Designing a minibinder against a Parcubacteria cupin

The target is the Cupin 2 conserved barrel domain-containing protein from the Parcubacteria group.

Target sequence: MSNLSLCVYIPKKVTDDTLAVSPMQGKRLLEPFKSASGSSAIYVLEDCEVDNEFEVHRHEADLWICLEGEVEFEVEGELIDPWTKKNADGSENTLELKAKQGAARGTKKYTLHRGDILLIPAGQPHTHRTLTSARLYIIKIPQSEVPLSDVPGLK

Starting binder: MRRLNEKELAGLLRFIYKVHRAFADHYDEARDAGEPGADEQHRASSKLFLRIQRAAQAQDFETVRGIVRELQASFPGVHEELLRELLARVT

Co-folded model of the target and the binder:
């Protein structure tokens, strides 16, 4: 038997049914995508009146596809005073960095509406904020690990 | 208006979102057609629908009615029949 990951199929009706339910205040990954994705890491994020911290993923790209609503992304540039995330056991997860809201300089901004796509390669600083509501596909795409020394703002 | 039971409230909330989606579709189409101001109107109407949703969850129907009338005044000609039905449901 092969060690290959299986293909993931998401019928349009599954997405349509999910989006027919009103958004809730806050941020969450929607079912059934969270459960159905398994290891493929295909999610639908729901944001409603949310402003997020900055993140860097050194080992994967994010492919964002806006399904409805409006969301502003801020990407690239350099993080200010970033920190590494902690794993559940308290050890450092150096593959994941965070910075406080607004703690970046030299960024680019993109406002996504329905149908817009944004690909954020591994190593790129990013955040997003939603003044009203939005739902987006997030597809996590493994990439070669970006050395910590190449992450902008870290020296 | 009397308090709604769980089933009645769920039905109202589904209808509120149906009207919200109709407005969003209207202004998404306007944006695709290049109409100026479509993004601002999409955002403005969405904020009002989020307020309606929260008020309806709390069964504060006076607030719901007030916001529906604000939608009628601020977005004339946009899905007026749906807004009339929504107002009727909360009166």
């Amino acid at each position: 038997m092969s060690n290959l990951s299986l293909c993931v199929y998401i019928p349009k009706k599954v997405t349509d049914d999910t989006l027919a339910v009103s958004p809730m205040q806050g941020k969450r990954l929607l079912e059934p995508f969270k459960s159905a994705s398994g290891s493929s890491a295909i999610y639908v994020l729901e944001d409603c009146e949310v402003d997020n911290e900055f993140e860097v993923h050194r080992h994967e790209a994010d492919l964002w596809i806006c399904l409805e609503g409006e969301v502003e992304f801020e990407v690239e540039g350099e993080l200010i005073d970033p920190w590494t995330k902690k794993n559940a056991d308290g050890s450092e997860n150096t593959l994941e960095l965070k910075a406080k809201q607004g703690a970046a300089r030299g960024t680019k901004k993109y406002t996504l509406h329905r149908g817009d796509i944004l690909l954020i390669p591994a190593g790129q600083p990013h955040t997003h904020r939603t003044l009203t509501s939005a739902r987006l596909y997030i597809i996590k795409i493994p990439q070669s690990e970006v050395p910590l020394s190449d992450v902008p703002g870290l020296k | 208006m009397r308090r709604l039971n769980e089933k009645e409230l769920a039905g109202l909330l589904r209808f509120i979102y149906k009207v919200h989606r109709a407005f969003a579709d209207h202004y998404d189409e306007a944006r695709d057609a290049g109409e100026p101001g479509a993004d601002e109107q999409h955002r403005a109407s969405s904020k009002l629908f989020l307020r309606i949703q929260r008020a309806a969850q709390a069964q504060d129907f006076e607030t719901v009615r007030g916001i529906v009338r604000e939608l009628q005044a601020s977005f004339p000609g946009v899905h007026e029949e749906l807004l009339r039905e929504l107002l009727a449901r909360v009166t």

All structures and effects on binding here are computed, not measured, and reflect how a structure prediction model judges the interface.

What does R21N/L50I do to the starting design? Predicted affinity is far lower. Binder R21, in helix 1, only grazes target L19, A20 and E68, while L50, in helix 2, rests against target C48, E49 and T132. The variant cannot be placed reliably on the target. Isoleucine branches closer to the backbone than leucine and may fit poorly, but either substitution could be responsible.

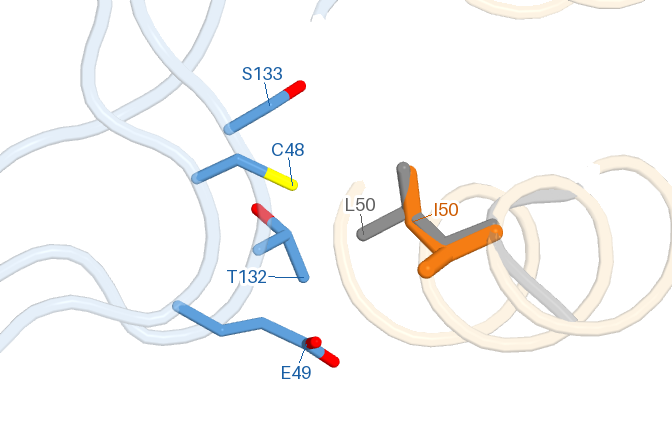
L50I is overlaid on the earlier pose near target C48, E49, T132 and S133, with the old side chain gray, the new one orange and target residues blue. Dashes in these pictures mark polar contacts in a single prediction; only those that persist from model to model count as bonds in the text.

How does Y17T/R31Y fare, with both substitutions in helix 1? It is predicted to be very damaging. Binder Y17 lies along target A20, V21, S22 and P23 and hydrogen bonds to target E68 and R135, while binder R31 leans on target H113. No dependable pose remains. Threonine is probably too short to span the tyrosine's contacts, though R31Y may share the blame.

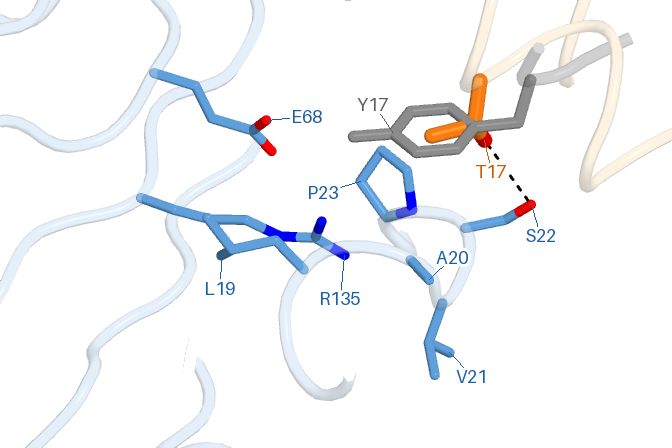
Y17T is shown with target L19 to P23, E68 and R135.

What about E29Q/L50A? This pair is predicted to impair binding severely, and the binder's position becomes uncertain. Binder E29, in helix 1, has no consistent target partner. Alanine at 50 removes most of the side chain that meets target C48, E49 and T132, which makes it the likelier cause.

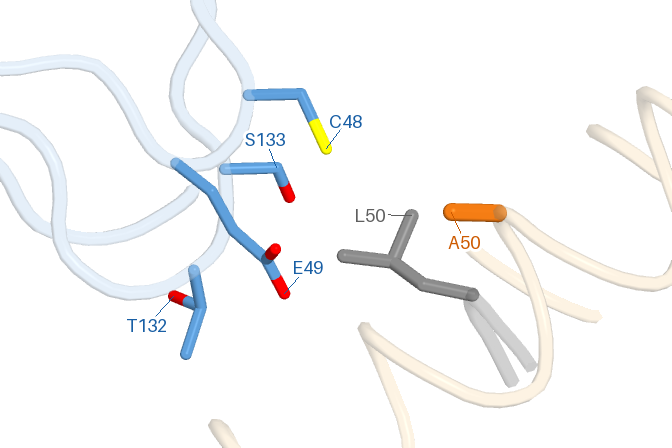
L50A is shown with target C48, E49, T132 and S133.

Does E29Y/Q53N change the picture? It is predicted to improve binding and becomes the running best. Binder Y29 brushes target R114, where glutamate had no steady contact. In helix 2, Q53 only skimmed target S22, and the shorter N53 skims both S22 and P23. Such light contacts explain little, and this round cannot divide the credit.

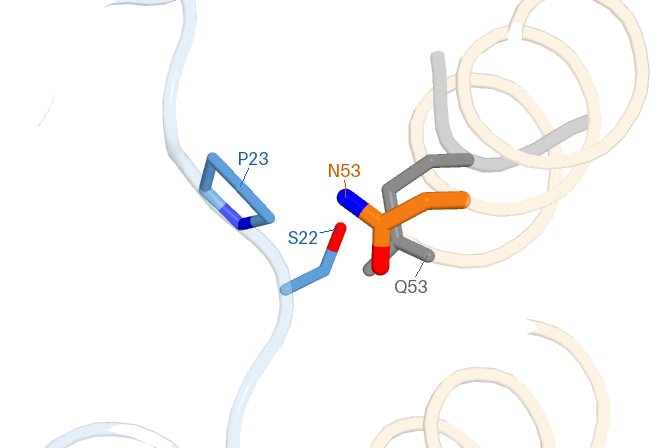
Q53N is shown with target S22 and P23.

With that pair carried forward, what does L50N do? Predicted affinity is lower. The binder's leucine sat against target C48 and T132, whereas asparagine hydrogen bonds to target E49 and the backbone of T132. Elsewhere, binder Y17 and R43 settle against target E68 and E70, respectively, but binder D39 nears the like-charged E70 and D28 stops resting on target R114. The new hydrogen bonds apparently do not repay the lost nonpolar contact and these shifts.

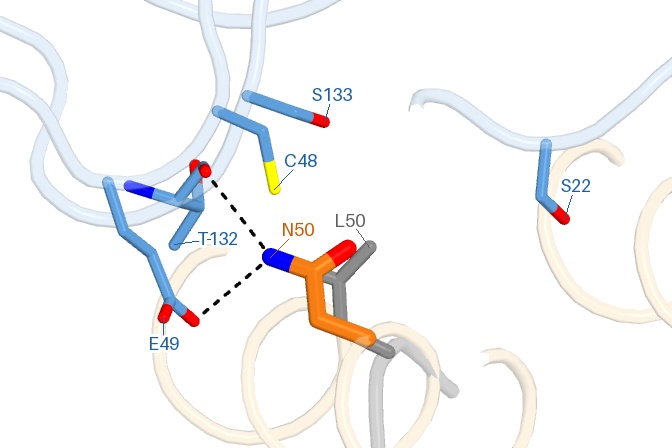
L50N is shown with target S22, C48, E49, T132 and S133.

How does Y17F/R43H compare with the running best? It is inferior by the score. Binder F17 keeps the contacts along target A20 to P23 but has no hydroxyl to bond with E68. In helix 2, binder R43 trades its salt bridge with target E70 for a histidine that hydrogen bonds to E70 and lies against it, L131 and T132. Both substitutions plausibly weaken the pairing with a target glutamate, so either may matter.

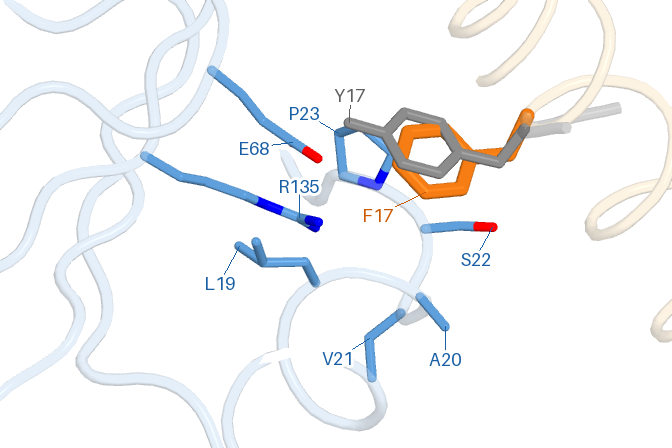
Y17F is shown with target L19 to P23, E68 and R135.

What happens with Y17T/L50R? The pair is predicted to be very harmful, and no reliable pose emerges. Threonine again removes the binder ring that covers target A20 to P23 and reaches E68. Arginine puts a long, charged side chain where leucine meets target C48 and T132. The nearby target E49 might seem an inviting partner, but no benefit shows in this combination.

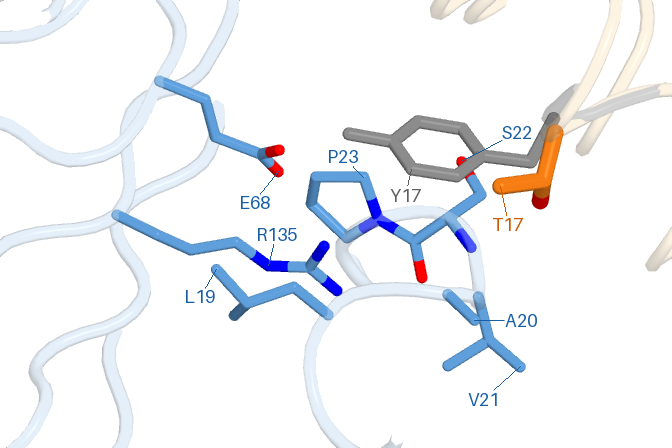
Y17T is overlaid on the earlier pose near target L19 to P23, E68 and R135.

What does R31W do on its own? Predicted affinity falls sharply. Binder R31 lies against target H113 in a loop, and with tryptophan the complex has no well-defined arrangement. A rigid, bulky ring may be unable to follow the path of the flexible arginine, and it also gives up the positive charge.

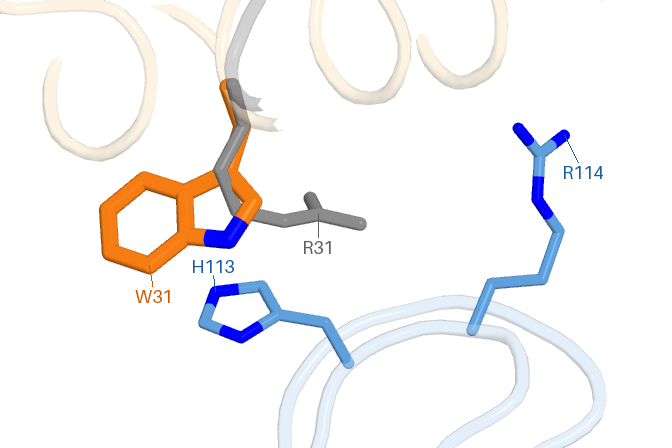
R31W is shown with target H113 and R114.

And N53L, in helix 2? It is predicted to be highly damaging, leaving the pose unresolved. Binder N53 makes only glancing contact with target S22 and P23, which hardly explains so large an effect. Both glutamine and asparagine support a pose here, so this spot may need a polar amide, which leucine lacks.

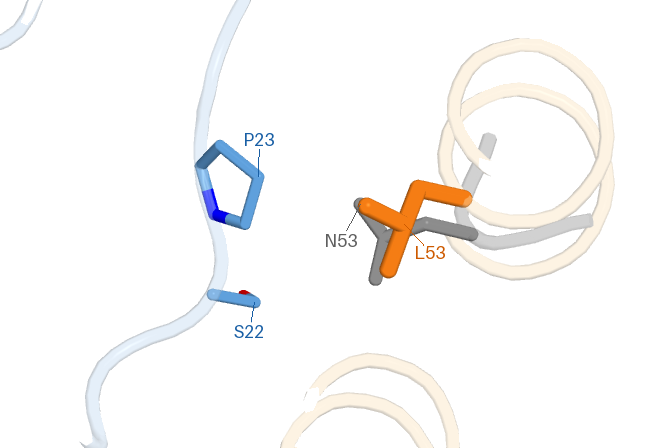
N53L is shown with target S22 and P23.

What comes of Y17R/S46F? It is predicted to impair binding greatly, with no trustworthy placement of the binder. Arginine replaces the tyrosine beside target A20 to P23 and E68. In helix 2, the small S46 sits directly against target T132, where phenylalanine may not have room. This round alone cannot separate the two effects.

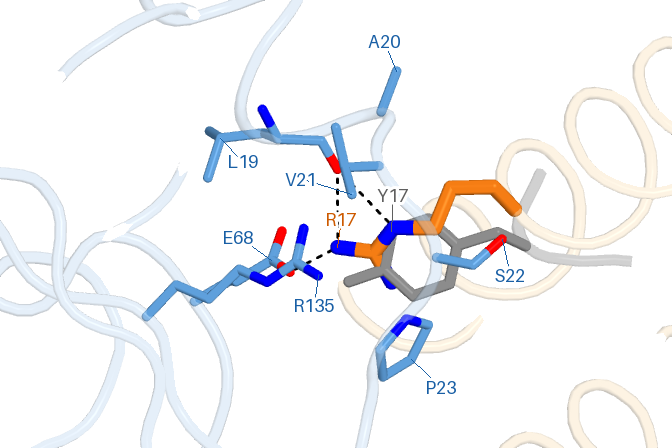
Y17R is shown with target L19 to P23, E68 and R135.

What if the pair is Y17R/A24S instead? This is predicted to be advantageous, and it becomes the running best. Binder R17 keeps contact with target A20 and V21, gives up S22 and P23, hydrogen bonds to the backbone of L19 and forms a salt bridge with E68. It also approaches the like-charged target R135, and binder H42 leaves target G69. Position 24, in helix 1, has no steady target contact as alanine or serine. The new bonds make R17 the likelier source of the gain and cast suspicion on S46F in the previous round, although a contribution from S24 cannot be excluded.

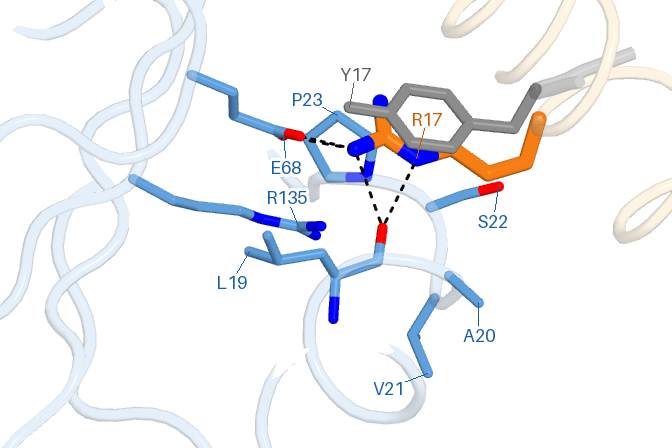
Y17R is shown with target L19 to P23, E68 and R135.

Building on R17 and S24, how do the conservative substitutions R43K/L50M fare? Predicted affinity is much lower, and the pose is lost. Binder R43 forms a salt bridge with target E70 and touches T132, while L50 now nestles among target P23, C48, E49, T132 and S133. Lysine keeps the charge and methionine stays nonpolar, which suggests that shape matters at one or both positions.

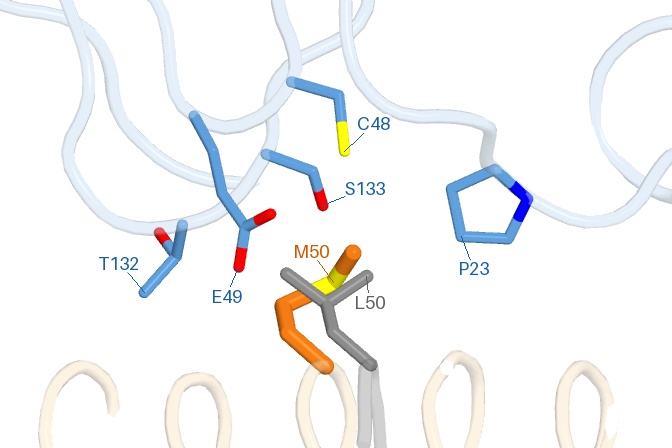
L50M is shown with target P23, C48, E49, T132 and S133.

What about D28N/R31K in helix 1? The variant is far inferior by the score and has no settled pose. Binder D28 lies against target R114 in a salt bridge, which neutral asparagine cannot form. Lysine at 31 lacks arginine's flat guanidinium group, which may suit the ring of target H113. Either loss could account for the result.

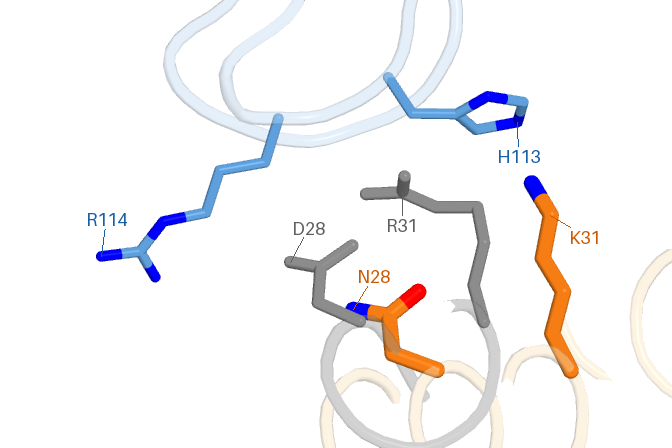
D28N and R31K are shown with target H113 and R114.

How does D28Q/L50Y turn out? It is predicted to be very harmful, and the binder again cannot be located with confidence. Glutamine removes the charge that pairs binder D28 with target R114. Tyrosine may also crowd the space that L50 fills among target P23, C48, E49, T132 and S133.

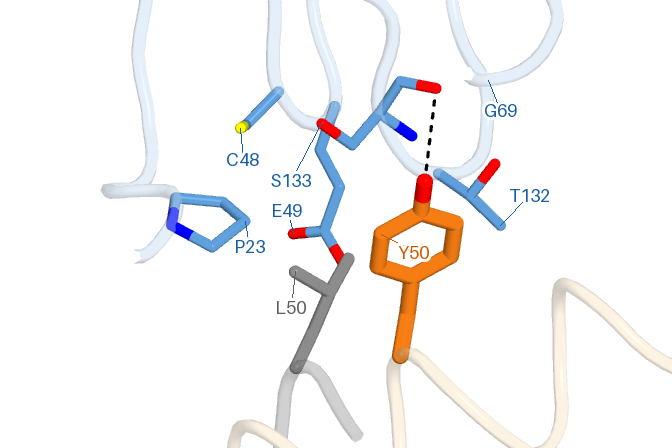
L50Y is shown with target P23, C48, E49, G69, T132 and S133.

What does reversing a charge with R43E do? It is predicted to impair binding drastically, with no convincing pose. Binder R43 pairs with target E70, on a strand, and rests on T132. Glutamate would turn that attraction into repulsion. Since this substitution comes alone, it is good evidence that the model disfavors an acid here.

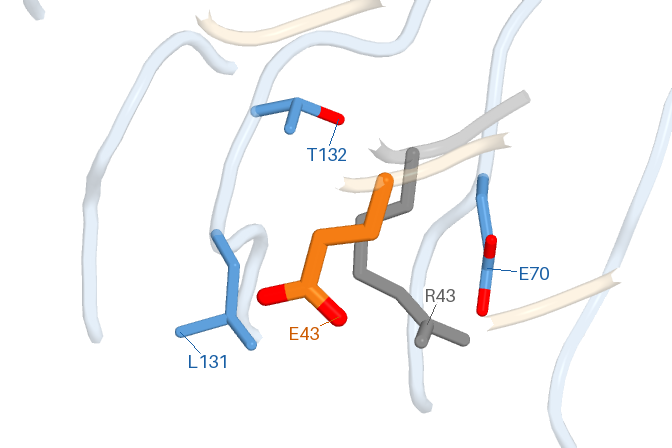
R43E is shown with target E70, L131 and T132.

And D28E/R31E? Predicted affinity drops steeply, and the pose becomes uncertain. Glutamate at binder 28 keeps the charge facing target R114 but lengthens the side chain, while glutamate at 31 replaces the arginine against target H113. An acidic side chain at 28 is therefore not enough to sustain this pair, though the fault could lie entirely at 31.

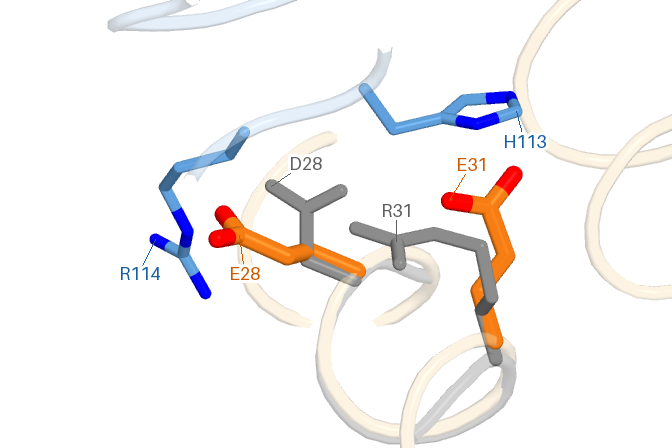
D28E and R31E are overlaid on the earlier pose near target H113 and R114.

What happens when Y29E restores the starting residue? It is predicted to improve binding greatly and becomes the running best. Binder Y29 has no steady target contact at this stage, whereas E29 grazes target R114, and binder D32 gains a salt bridge to that same arginine. Extra negative charge around R114 probably helps. The result also hints that Q53N drove the earlier gain from E29Y/Q53N, although the surrounding sequence has since changed.

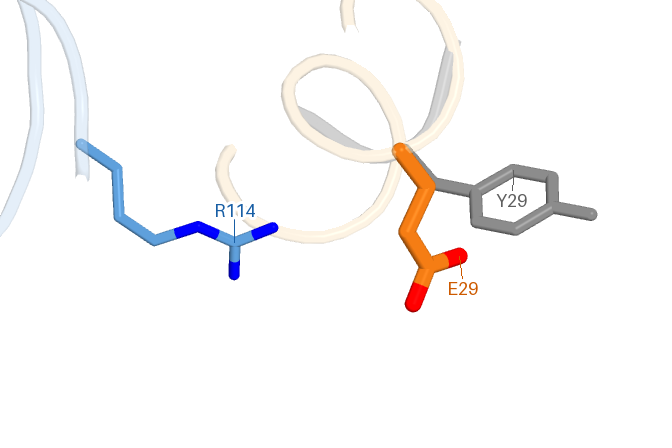
Y29E is shown with target R114.

This last design is the best overall. It carries Y17R/A24S/Q53N relative to the start, has a confidently modelled interface, and its predicted affinity is far higher.

Final binder: MRRLNEKELAGLLRFIRKVHRAFSDHYDEARDAGEPGADEQHRASSKLFLRINRAAQAQDFETVRGIVRELQASFPGVHEELLRELLARVT

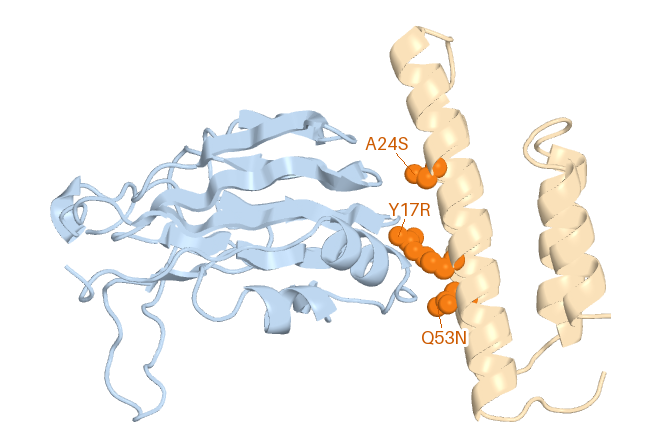
The final complex is shown with the target pale blue, the binder pale orange and side chains that differ from the start as orange spheres.

What, then, does this target want from a binder? On helix 1, the predictions favor acids around target R114, with binder D25, D28 and D32 forming salt bridges and E29 nearby. They favor arginine at 31, which rests on and hydrogen bonds to target H113. At 17 they favor a long side chain that covers target A20 and V21 and bonds to E68, with arginine in the best design and tyrosine also workable.

On helix 2, they favor arginine at 43 opposite target E70, leucine at 50 among target P23, C48, E49, T132 and S133, and asparagine at 53, which in the final model hydrogen bonds to the backbone of target P23. Binder S46 and K47 against target T132, and R54 paired with target E49, complete this face, though none is tested alone.

The clearest things to avoid, by these predictions, are tyrosine at 29, tryptophan at 31, glutamate at 43, asparagine at 50 and leucine at 53. Threonine at 17, phenylalanine at 46, changes to D28 and other replacements for L50 also look unfavorable, but that evidence comes only from paired substitutions.